Mutating a minibinder against ribonuclease VapC

The target is ribonuclease VapC from Sphingomonas, possibly a single domain of it.

Target sequence: MILLDTHVVIWAVIADPHLGEQARAAIRQDRDRRISAMVAWEVAMLARKRRLAFSIPVETWLDRAMIALEARDVPVSREIAQEAGGLPDDVHGDPGDRIMVATARQTGAMLITADRKILAYAAAGHLNAIDARA

Starting binder sequence: QEPLEAEPEPEGDGFKHRLRVGKDELTVTLTLDEEGRPHVKPDPEELSPEQKKIFRRYKELVRDLFPDAPVTFEGGDEEEEEEERRRRRRQ

The predicted pose of the binder on its target:
């Protein structure tokens, strides 16, 4: 089971070379691909801020992304939200980062991310993660 | 091996990648259809030997990310497109 963060979803869908070979191999090898509902929020925000520009509605792009990646949506449950608020030790991150970490912990998924704070938190033993750029 | 660099930007209902390896450059457009199938089109349609090398590296990246989806490559190398169709039929 792998969990894809927002940048990884975007990089995979647009076939961006910034997605590293180890991350691509992990995506190819694991057919149980999960995408948090938080990704939809972040993509909508990037589109609103014109950091992503689509000629199609964001909802349509997200639907196509889920199909292309053969991924399943993971809702932000009350249990995930509670764990995100109460994560152990000194995790530094906004609510989105904390929800992503809590989702990976609750599902037991390997998180694919380029976020250095999350990768440091994983190296400290708090979740399993792969560097999306490696 | 020199890194494959890219500068992506939205183009219509897809993305245009300005791909670069050293001093050599190739622009490609990638789109996803409603079935999530990638369609890749180089610009220009006729490629130099150096541009063909860039395109082959990009094709491998696309195939890594979409291993089970039929990938459409318009223009470029027709022999490689036919070989890909044969490979899919064997699966």
């Amino acid at each position: 089971m792998i969990l894809l963060d927002t940048h990884v979803v975007i990089w995979a869908v647009i076939a961006d070379p910034h997605l590293g070979e180890q991350a691509r191999a992990a995506i190819r090898q694991d057919r149980d691909r999960r995408i948090s509902a938080m990704v939809a929020w972040e993509v909508a925000m990037l589109a609103r801020k014109r950091r992503l520009a689509f000629s199609i509605p964001v909802e349509t792009w997200l639907d196509r992304a889920m199909i292309a990646l053969e991924a399943r949506d993971v809702p932000v449950s009350r249990e995930i939200a509670q764990e995100a608020g109460g994560l152990p030790d000194d995790v530094h991150g906004d609510p989105g980062d904390r929800i992503m970490v809590a989702t990976a912990r609750q599902t037991g998924a390997m998180l694919i991310t380029a976020d250095r704070k999350i990768l440091a938190y994983a190296a400290a033993g708090h979740l399993n993660a792969i560097d999306a750029r490696a | 091996q020199e890194p494959l660099e890219a500068e992506p930007e939205p183009e219509g209902d897809g993305f245009k990648h300005r791909l670069r390896v050293g001093k050599d450059e190739l622009t490609v457009t990638l789109t996803l259809d409603e079935e999530g199938r990638p369609h890749v089109k180089p610009d220009p349609e006729e490629l130099s030997p150096e541009q063909k090398k860039i395109f082959r590296r990009y094709k491998e990246l696309v195939r890594d990310l979409f291993p089970d989806a039929p990938v459409t490559f318009e223009g470029g190398d027709e022999e490689e497109e036919e070989e890909e169709r044969r490979r899919r039929r064997r699966q």

Every structure here is modelled, and every effect on binding is a computational judgment of the interface rather than a measurement.

The first variant carries L30F, in the binder's third strand, where Leu30 rests against the target's Ile14. The interaction is predicted to benefit, and this becomes the baseline. Phe30 keeps Ile14 and also reaches the target's Ala15, while the binder's Tyr58 gains contacts and its Asp13 loses a hydrogen bond. The larger ring probably covers this nonpolar patch more fully.

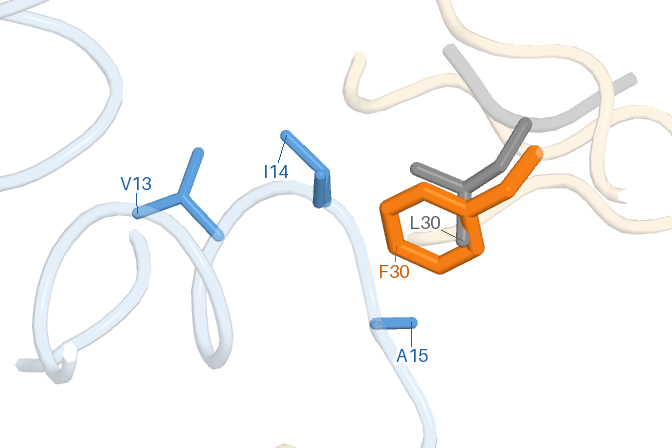
L30F beside the target's Val13, Ile14 and Ala15, with the old side chain in gray, the new one in orange and target residues in blue. Here and below, any dashes link polar atoms that lie close in one sampled model; a bond that most other predictions lack is treated as absent in the text.

Next come H17L, D64E and D68N together. In the binder's second strand, His17 touches the target's Ile14 and Asp16 and hydrogen-bonds to the Ile14 backbone. Asp64, in the first helix, forms salt bridges with the target's Arg24 and Arg28. Asp68, in a loop, pairs with the target's Arg31 but lies near its negatively charged Glu70. What this variant does to predicted binding is improve it greatly, and all three mutations join the baseline.

Leu17 makes a purely nonpolar contact with Ile14, Glu64 keeps the salt bridges and now lies along both arginines, and Asn68 gives up its salt bridge but escapes the like charge. Elsewhere, the binder's Gly12 and Asp13 gain hydrogen bonds to the target's Ser55, while Phe30 loses Ala15. Less repulsion and better packing could both contribute, but no one mutation can take the credit.

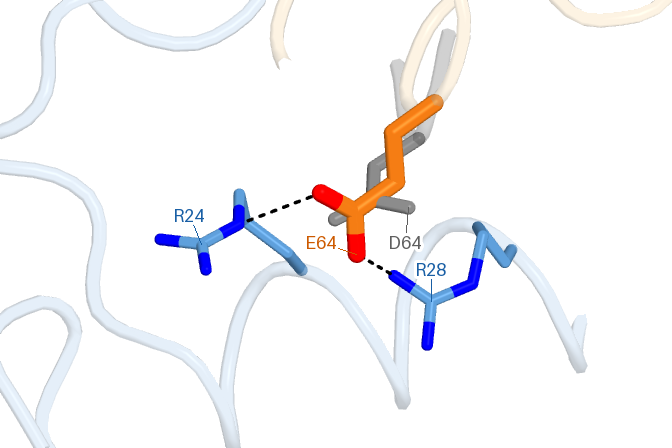
D64E with the target's Arg24 and Arg28.

A69R alters a binder loop residue that has no consistent contact with the target. The change seems to do nothing for predicted binding, so the baseline stays. Arg69 lies against the target's Ile67 and Ala68 and hydrogen-bonds to the Ile67 backbone. The cost of pinning down a long, flexible side chain may offset those contacts.

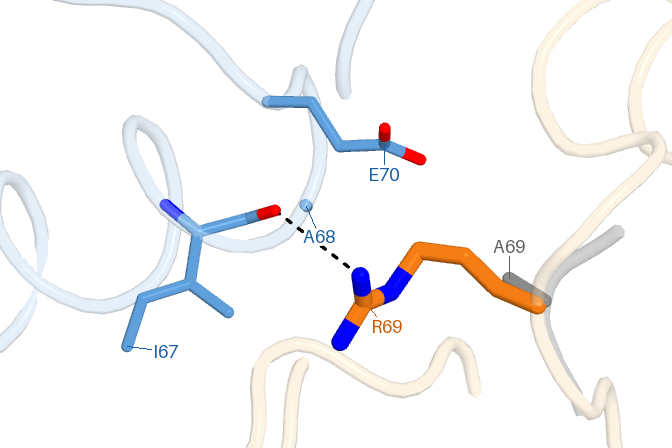
A69R with the target's Ile67, Ala68 and Glu70.

P8V, F30V and L32M all fall in the binder's strands. Pro8 touches the target's Ile14, Phe30 covers Val13 and Ile14, and Leu32 nestles among Val13, Arg64, Ala65 and Ala68. This variant's predicted affinity comes out far behind the baseline's. Val8 keeps Ile14, Val30 loses Val13, and Met32 trades Ala68 for the target's Trp61. Shrinking the ring at position 30 is a plausible cause, though the effects cannot be separated.

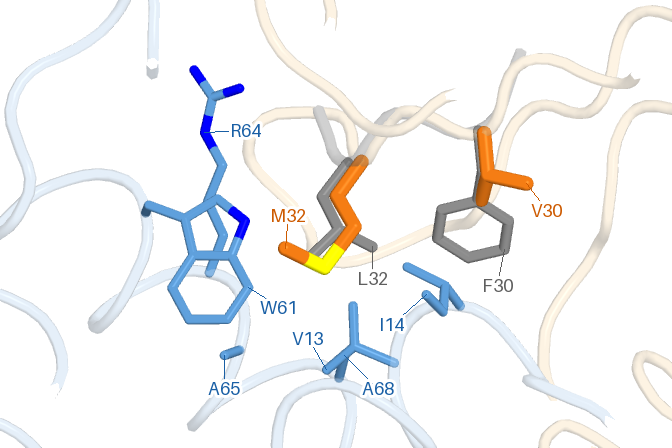
L32M and F30V with the target's Val13, Ile14, Trp61, Arg64, Ala65 and Ala68.

L17R and F30W replace two binder residues that share the target's Ile14, with Phe30 also touching Val13. Applied to this binder, the pair is predicted to be highly detrimental. The variant has no reliable bound arrangement, so its contacts are unknown. A charge on a greasy patch could be responsible, as could an oversized ring.

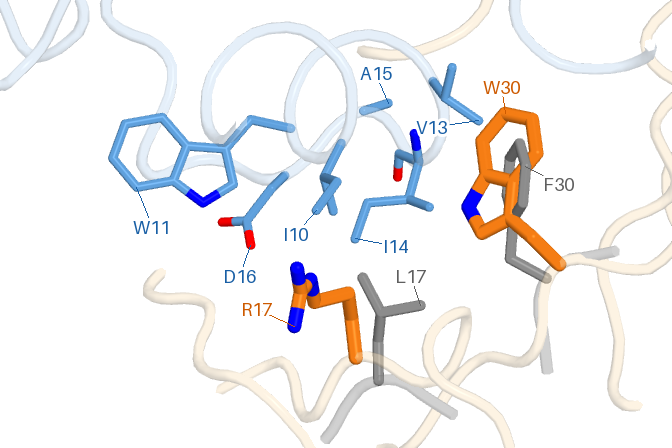
F30W and L17R laid onto the baseline's pose, near target residues including Val13, Ile14 and Ala15.

E34D and P67T change binder loop residues at the rim, where Glu34 grazes the target's Arg64 and Ile67, and Pro67 grazes Arg31. The modelled interaction suffers badly, and the binder can no longer be placed with confidence. Such light contacts do not explain the drop, which may reflect altered loop shapes.

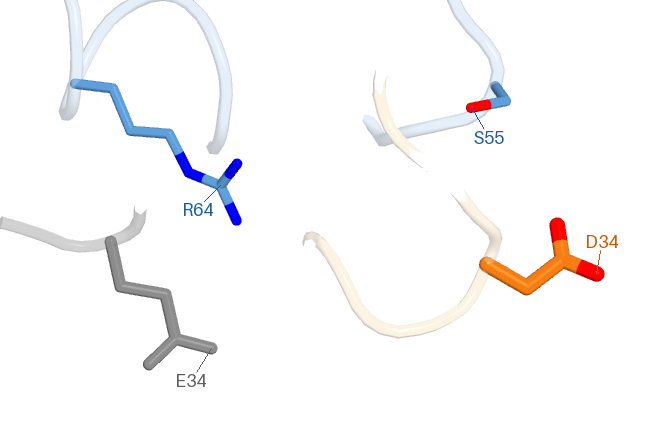
E34D laid onto the baseline's pose, with the target's Ser55 and Arg64.

P8I acts alone on the first-strand proline that touches the target's Ile14. Its effect on predicted binding, relative to the baseline, is to reduce it. Ile8 touches the same residue, so the contacts offer no explanation. A bulky, branched side chain may simply fit poorly here.

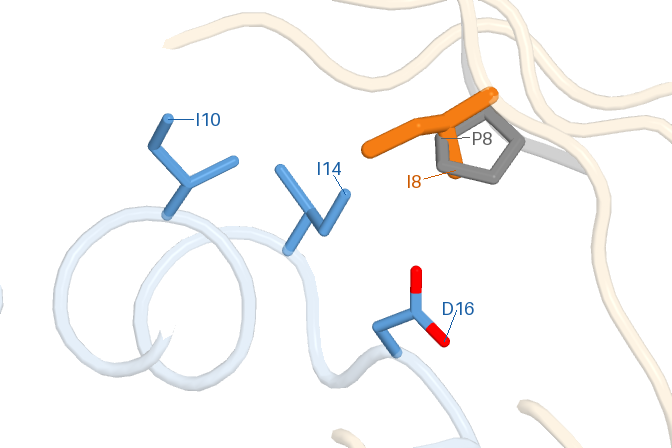
P8I with the target's Ile10, Ile14 and Asp16.

E35K and A69S sit in binder loops. Glu35 only brushes the target's Ile67, and Ala69 makes no lasting contact. The changes seem to hurt predicted binding severely, leaving the binder's placement uncertain. Reversing a charge in the loop near the target's Arg64 might be unfavorable, but the old contacts give little clue.

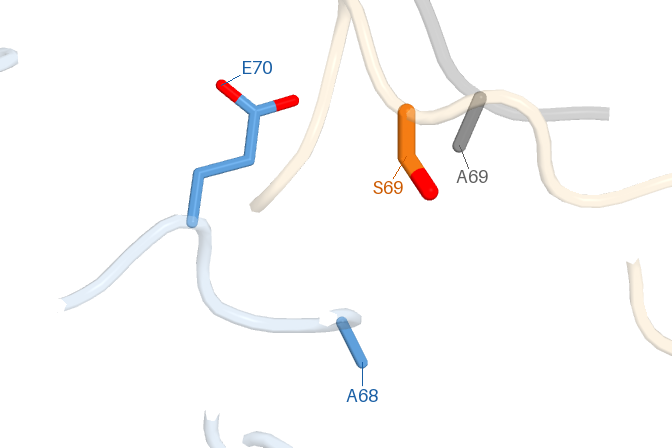
A69S with the target's Ala68 and Glu70.

A6S replaces a first-strand alanine lying against the target's Pro17, and E64D shortens the binder glutamate that pairs with Arg24 and Arg28. Predicted affinity comes out about even, and the baseline is retained. Ser6 adds a hydrogen bond to the target's Asp16, while Asp64 keeps the salt bridges with less packing. Either acid appears workable at position 64, unless a gain and a loss are cancelling.

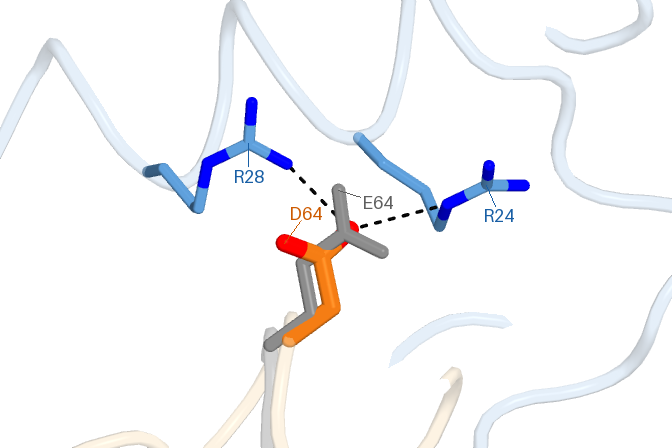
E64D with the target's Arg24 and Arg28.

V62N changes a valine in the binder's first helix that contacts the target's Ala15. It is predicted to be very detrimental to binding, and no dependable complex emerges. Asparagine is polar and a poor helix former, so it probably suits neither the methyl group opposite nor its own surroundings.

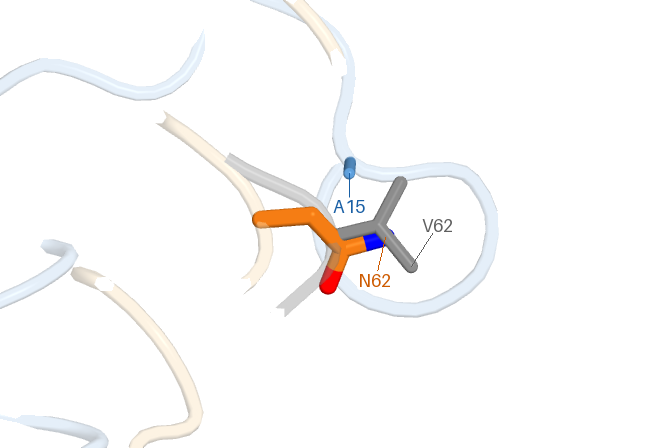
V62N laid onto the baseline's pose, with the target's Ala15.

The next variant combines A6V, D33L and F66V. The binder's Ala6 touches the target's Pro17, third-strand Asp33 skims Arg64, and loop residue Phe66 covers Val13 and Ala68. The predicted interaction suffers heavily, and the binding mode becomes unclear. Losing the ring over that nonpolar surface is a reasonable suspect, though the other mutations may share the blame.

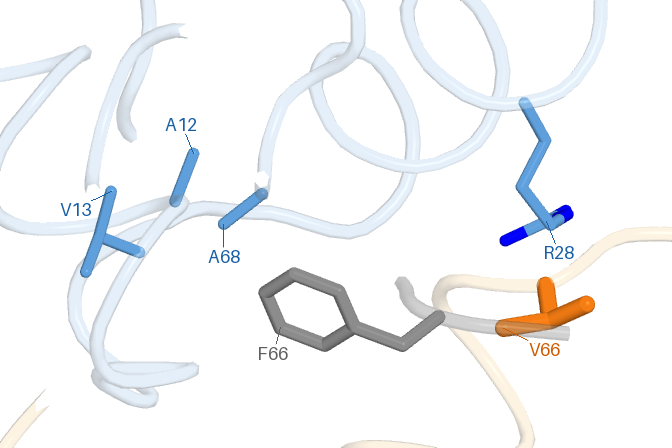
F66V laid onto the baseline's pose, with the target's Ala12, Val13, Arg28 and Ala68.

L65F enlarges a first-helix leucine that sits among the target's Ala12, Ala15, Leu19 and Arg24. What it does to predicted binding is weaken it sharply, with no trustworthy docking left to inspect. The hollow may be too snug for a rigid aromatic ring.

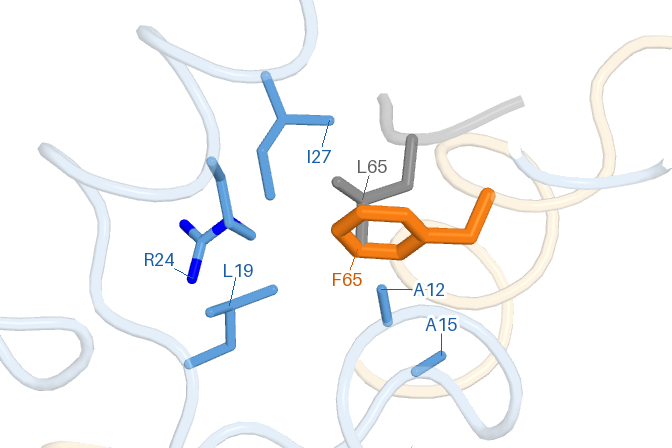
L65F with the target's Ala12, Ala15, Leu19, Arg24 and Ile27.

In the same binder helix, Y58M replaces a tyrosine that leans on the target's Ala15 and hydrogen-bonds to the backbone of Ile14. The change seems to hurt a great deal in the prediction, which no longer settles on a convincing complex. Methionine has neither the flat ring nor the hydroxyl, and either could matter.

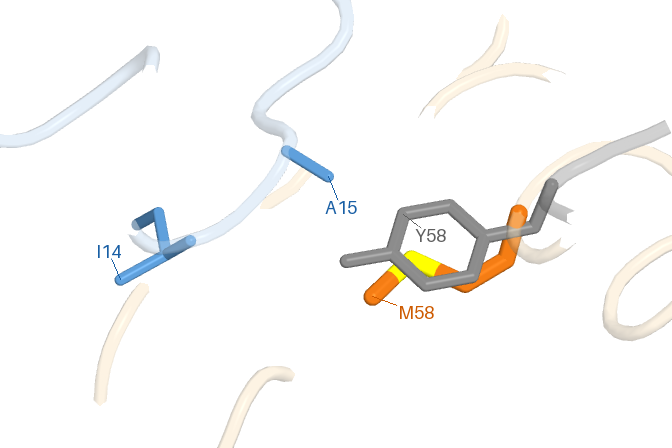
Y58M with the target's Ile14 and Ala15.

L32V and L65M alter two well-packed binder leucines. Leu32 meets the target's Val13, Arg64, Ala65 and Ala68, and Leu65 occupies the hollow by Ala12 and Leu19. Expected affinity falls far behind the baseline's, and the pose is unreliable. Valine may be too short and methionine the wrong shape, but neither is tested alone.

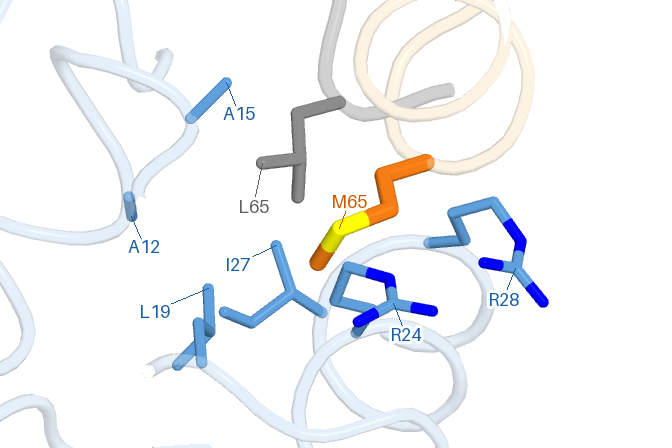
L65M laid onto the baseline's pose, with target residues including Ala12, Ala15, Leu19 and Arg24.

E34A trims the binder loop glutamate that lightly touches the target's Arg64 and Ile67. This mutation is predicted to be strongly detrimental. Ala34 still grazes Arg64, and the small change in contacts does not account for the result. The glutamate may offer longer-range attraction or support its loop, although the earlier variant containing E34D kept the charge and also fared poorly.

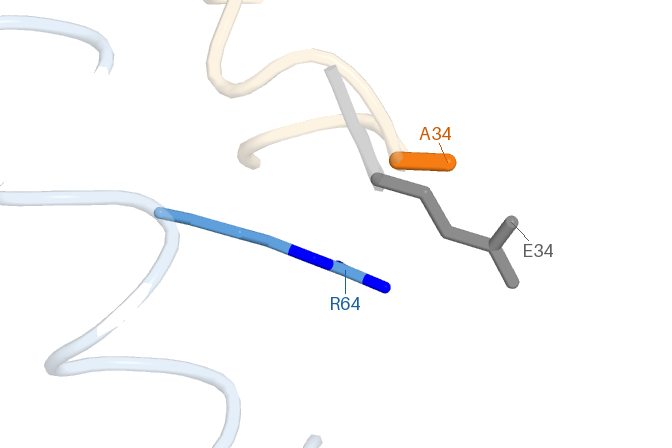
E34A with the target's Arg64.

P8S now comes paired with A69R. The binder's Pro8 rests on the target's Ile14, while Ala69 has no regular partner. The interaction is predicted to benefit, and both mutations enter the baseline. Ser8 only brushes Ile14 and Asp16, Arg69 again engages Ile67 and Ala68, and the binder's Leu19 reaches the target's Pro17.

Since A69R alone was neutral, the gain probably comes from P8S or from the combination. A small residue may let the strand settle, which would fit the poorer results with valine and isoleucine there. The Leu19 contact is not enough to explain it, having also appeared in variants that did not improve.

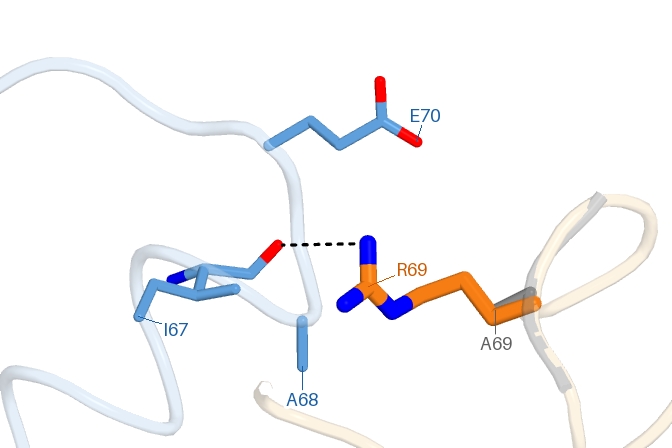
A69R with the target's Ile67, Ala68 and Glu70.

E5V, E34A and E64K each remove an acid from the binder. First-strand Glu5 grazes the target's Pro17, Glu34 grazes Arg64 and Ile67, and Glu64 pairs with Arg24 and Arg28. Their effect on predicted binding is a steep reduction, with no well-defined complex. A lysine facing those arginines should be repelled, but E34A was already damaging alone, so the cost of E64K is uncertain.

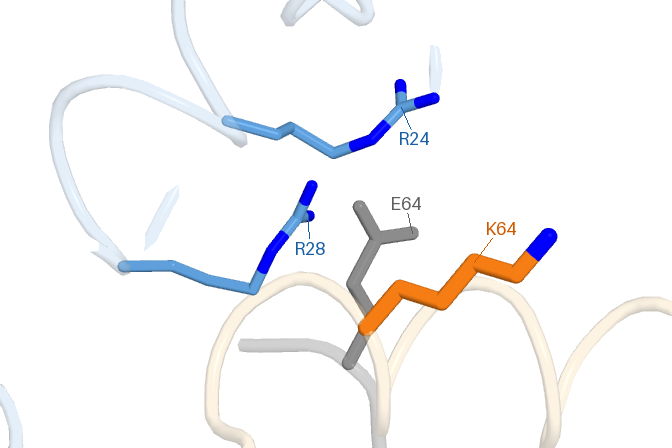
E64K with the target's Arg24 and Arg28.

E78P changes a glutamate in the binder's second helix that makes no sustained contact with the target. It seems to do nothing to predicted binding and is not kept. Pro78 likewise stays clear, so any local disturbance to the helix probably spares the interface.

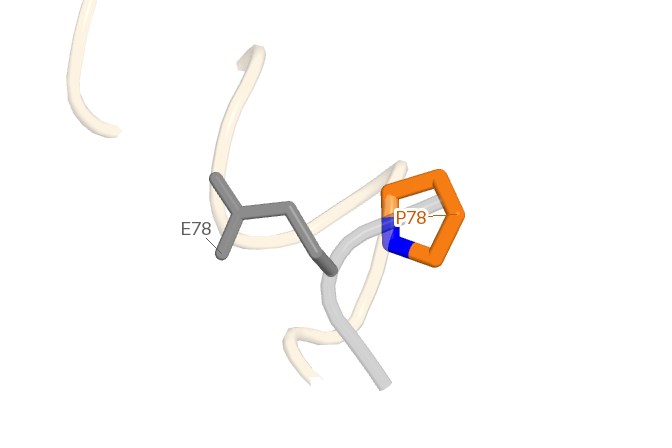
E78P, with no target residue close enough to be drawn.

The best design overall carries P8S, H17L, L30F, D64E, D68N and A69R. It is predicted to bind far better than the starting design, with a confidently modelled interface.

Final binder sequence: QEPLEAESEPEGDGFKLRLRVGKDELTVTFTLDEEGRPHVKPDPEELSPEQKKIFRRYKELVRELFPNRPVTFEGGDEEEEEEERRRRRRQ

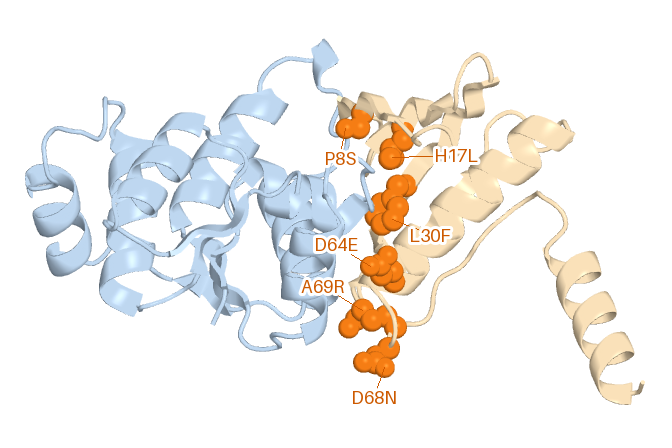
The whole final complex, with the target in pale blue, the binder in pale orange and side chains that differ from the start as orange spheres.

The predictions favor a binder that covers the target's Val13, Ile14 and Ala15 with well-fitted, largely nonpolar side chains. Here those are the rings of Phe15, Phe30, Tyr58 and Phe66, together with Leu17, Leu32 and Val62, while Leu65 fills the hollow beside the target's Ala12 and Leu19. Around that core, the favored design has an acid at binder position 64 facing the target's Arg24 and Arg28, a neutral residue at 68, a small serine at 8 paired with Arg69, and backbone hydrogen bonds from the Gly12 and Asp13 loop to the target's Ser55.

The predictions argue against a polar residue at binder position 62, a ring at 65, branched bulk at 8, and replacing Tyr58 or Glu34, however light the latter's contacts look. With less certainty, since these mutations came in groups, they also disfavor shrinking Phe30, Leu32 or Phe66 and placing positive charge at binder positions 17, 35 or 64.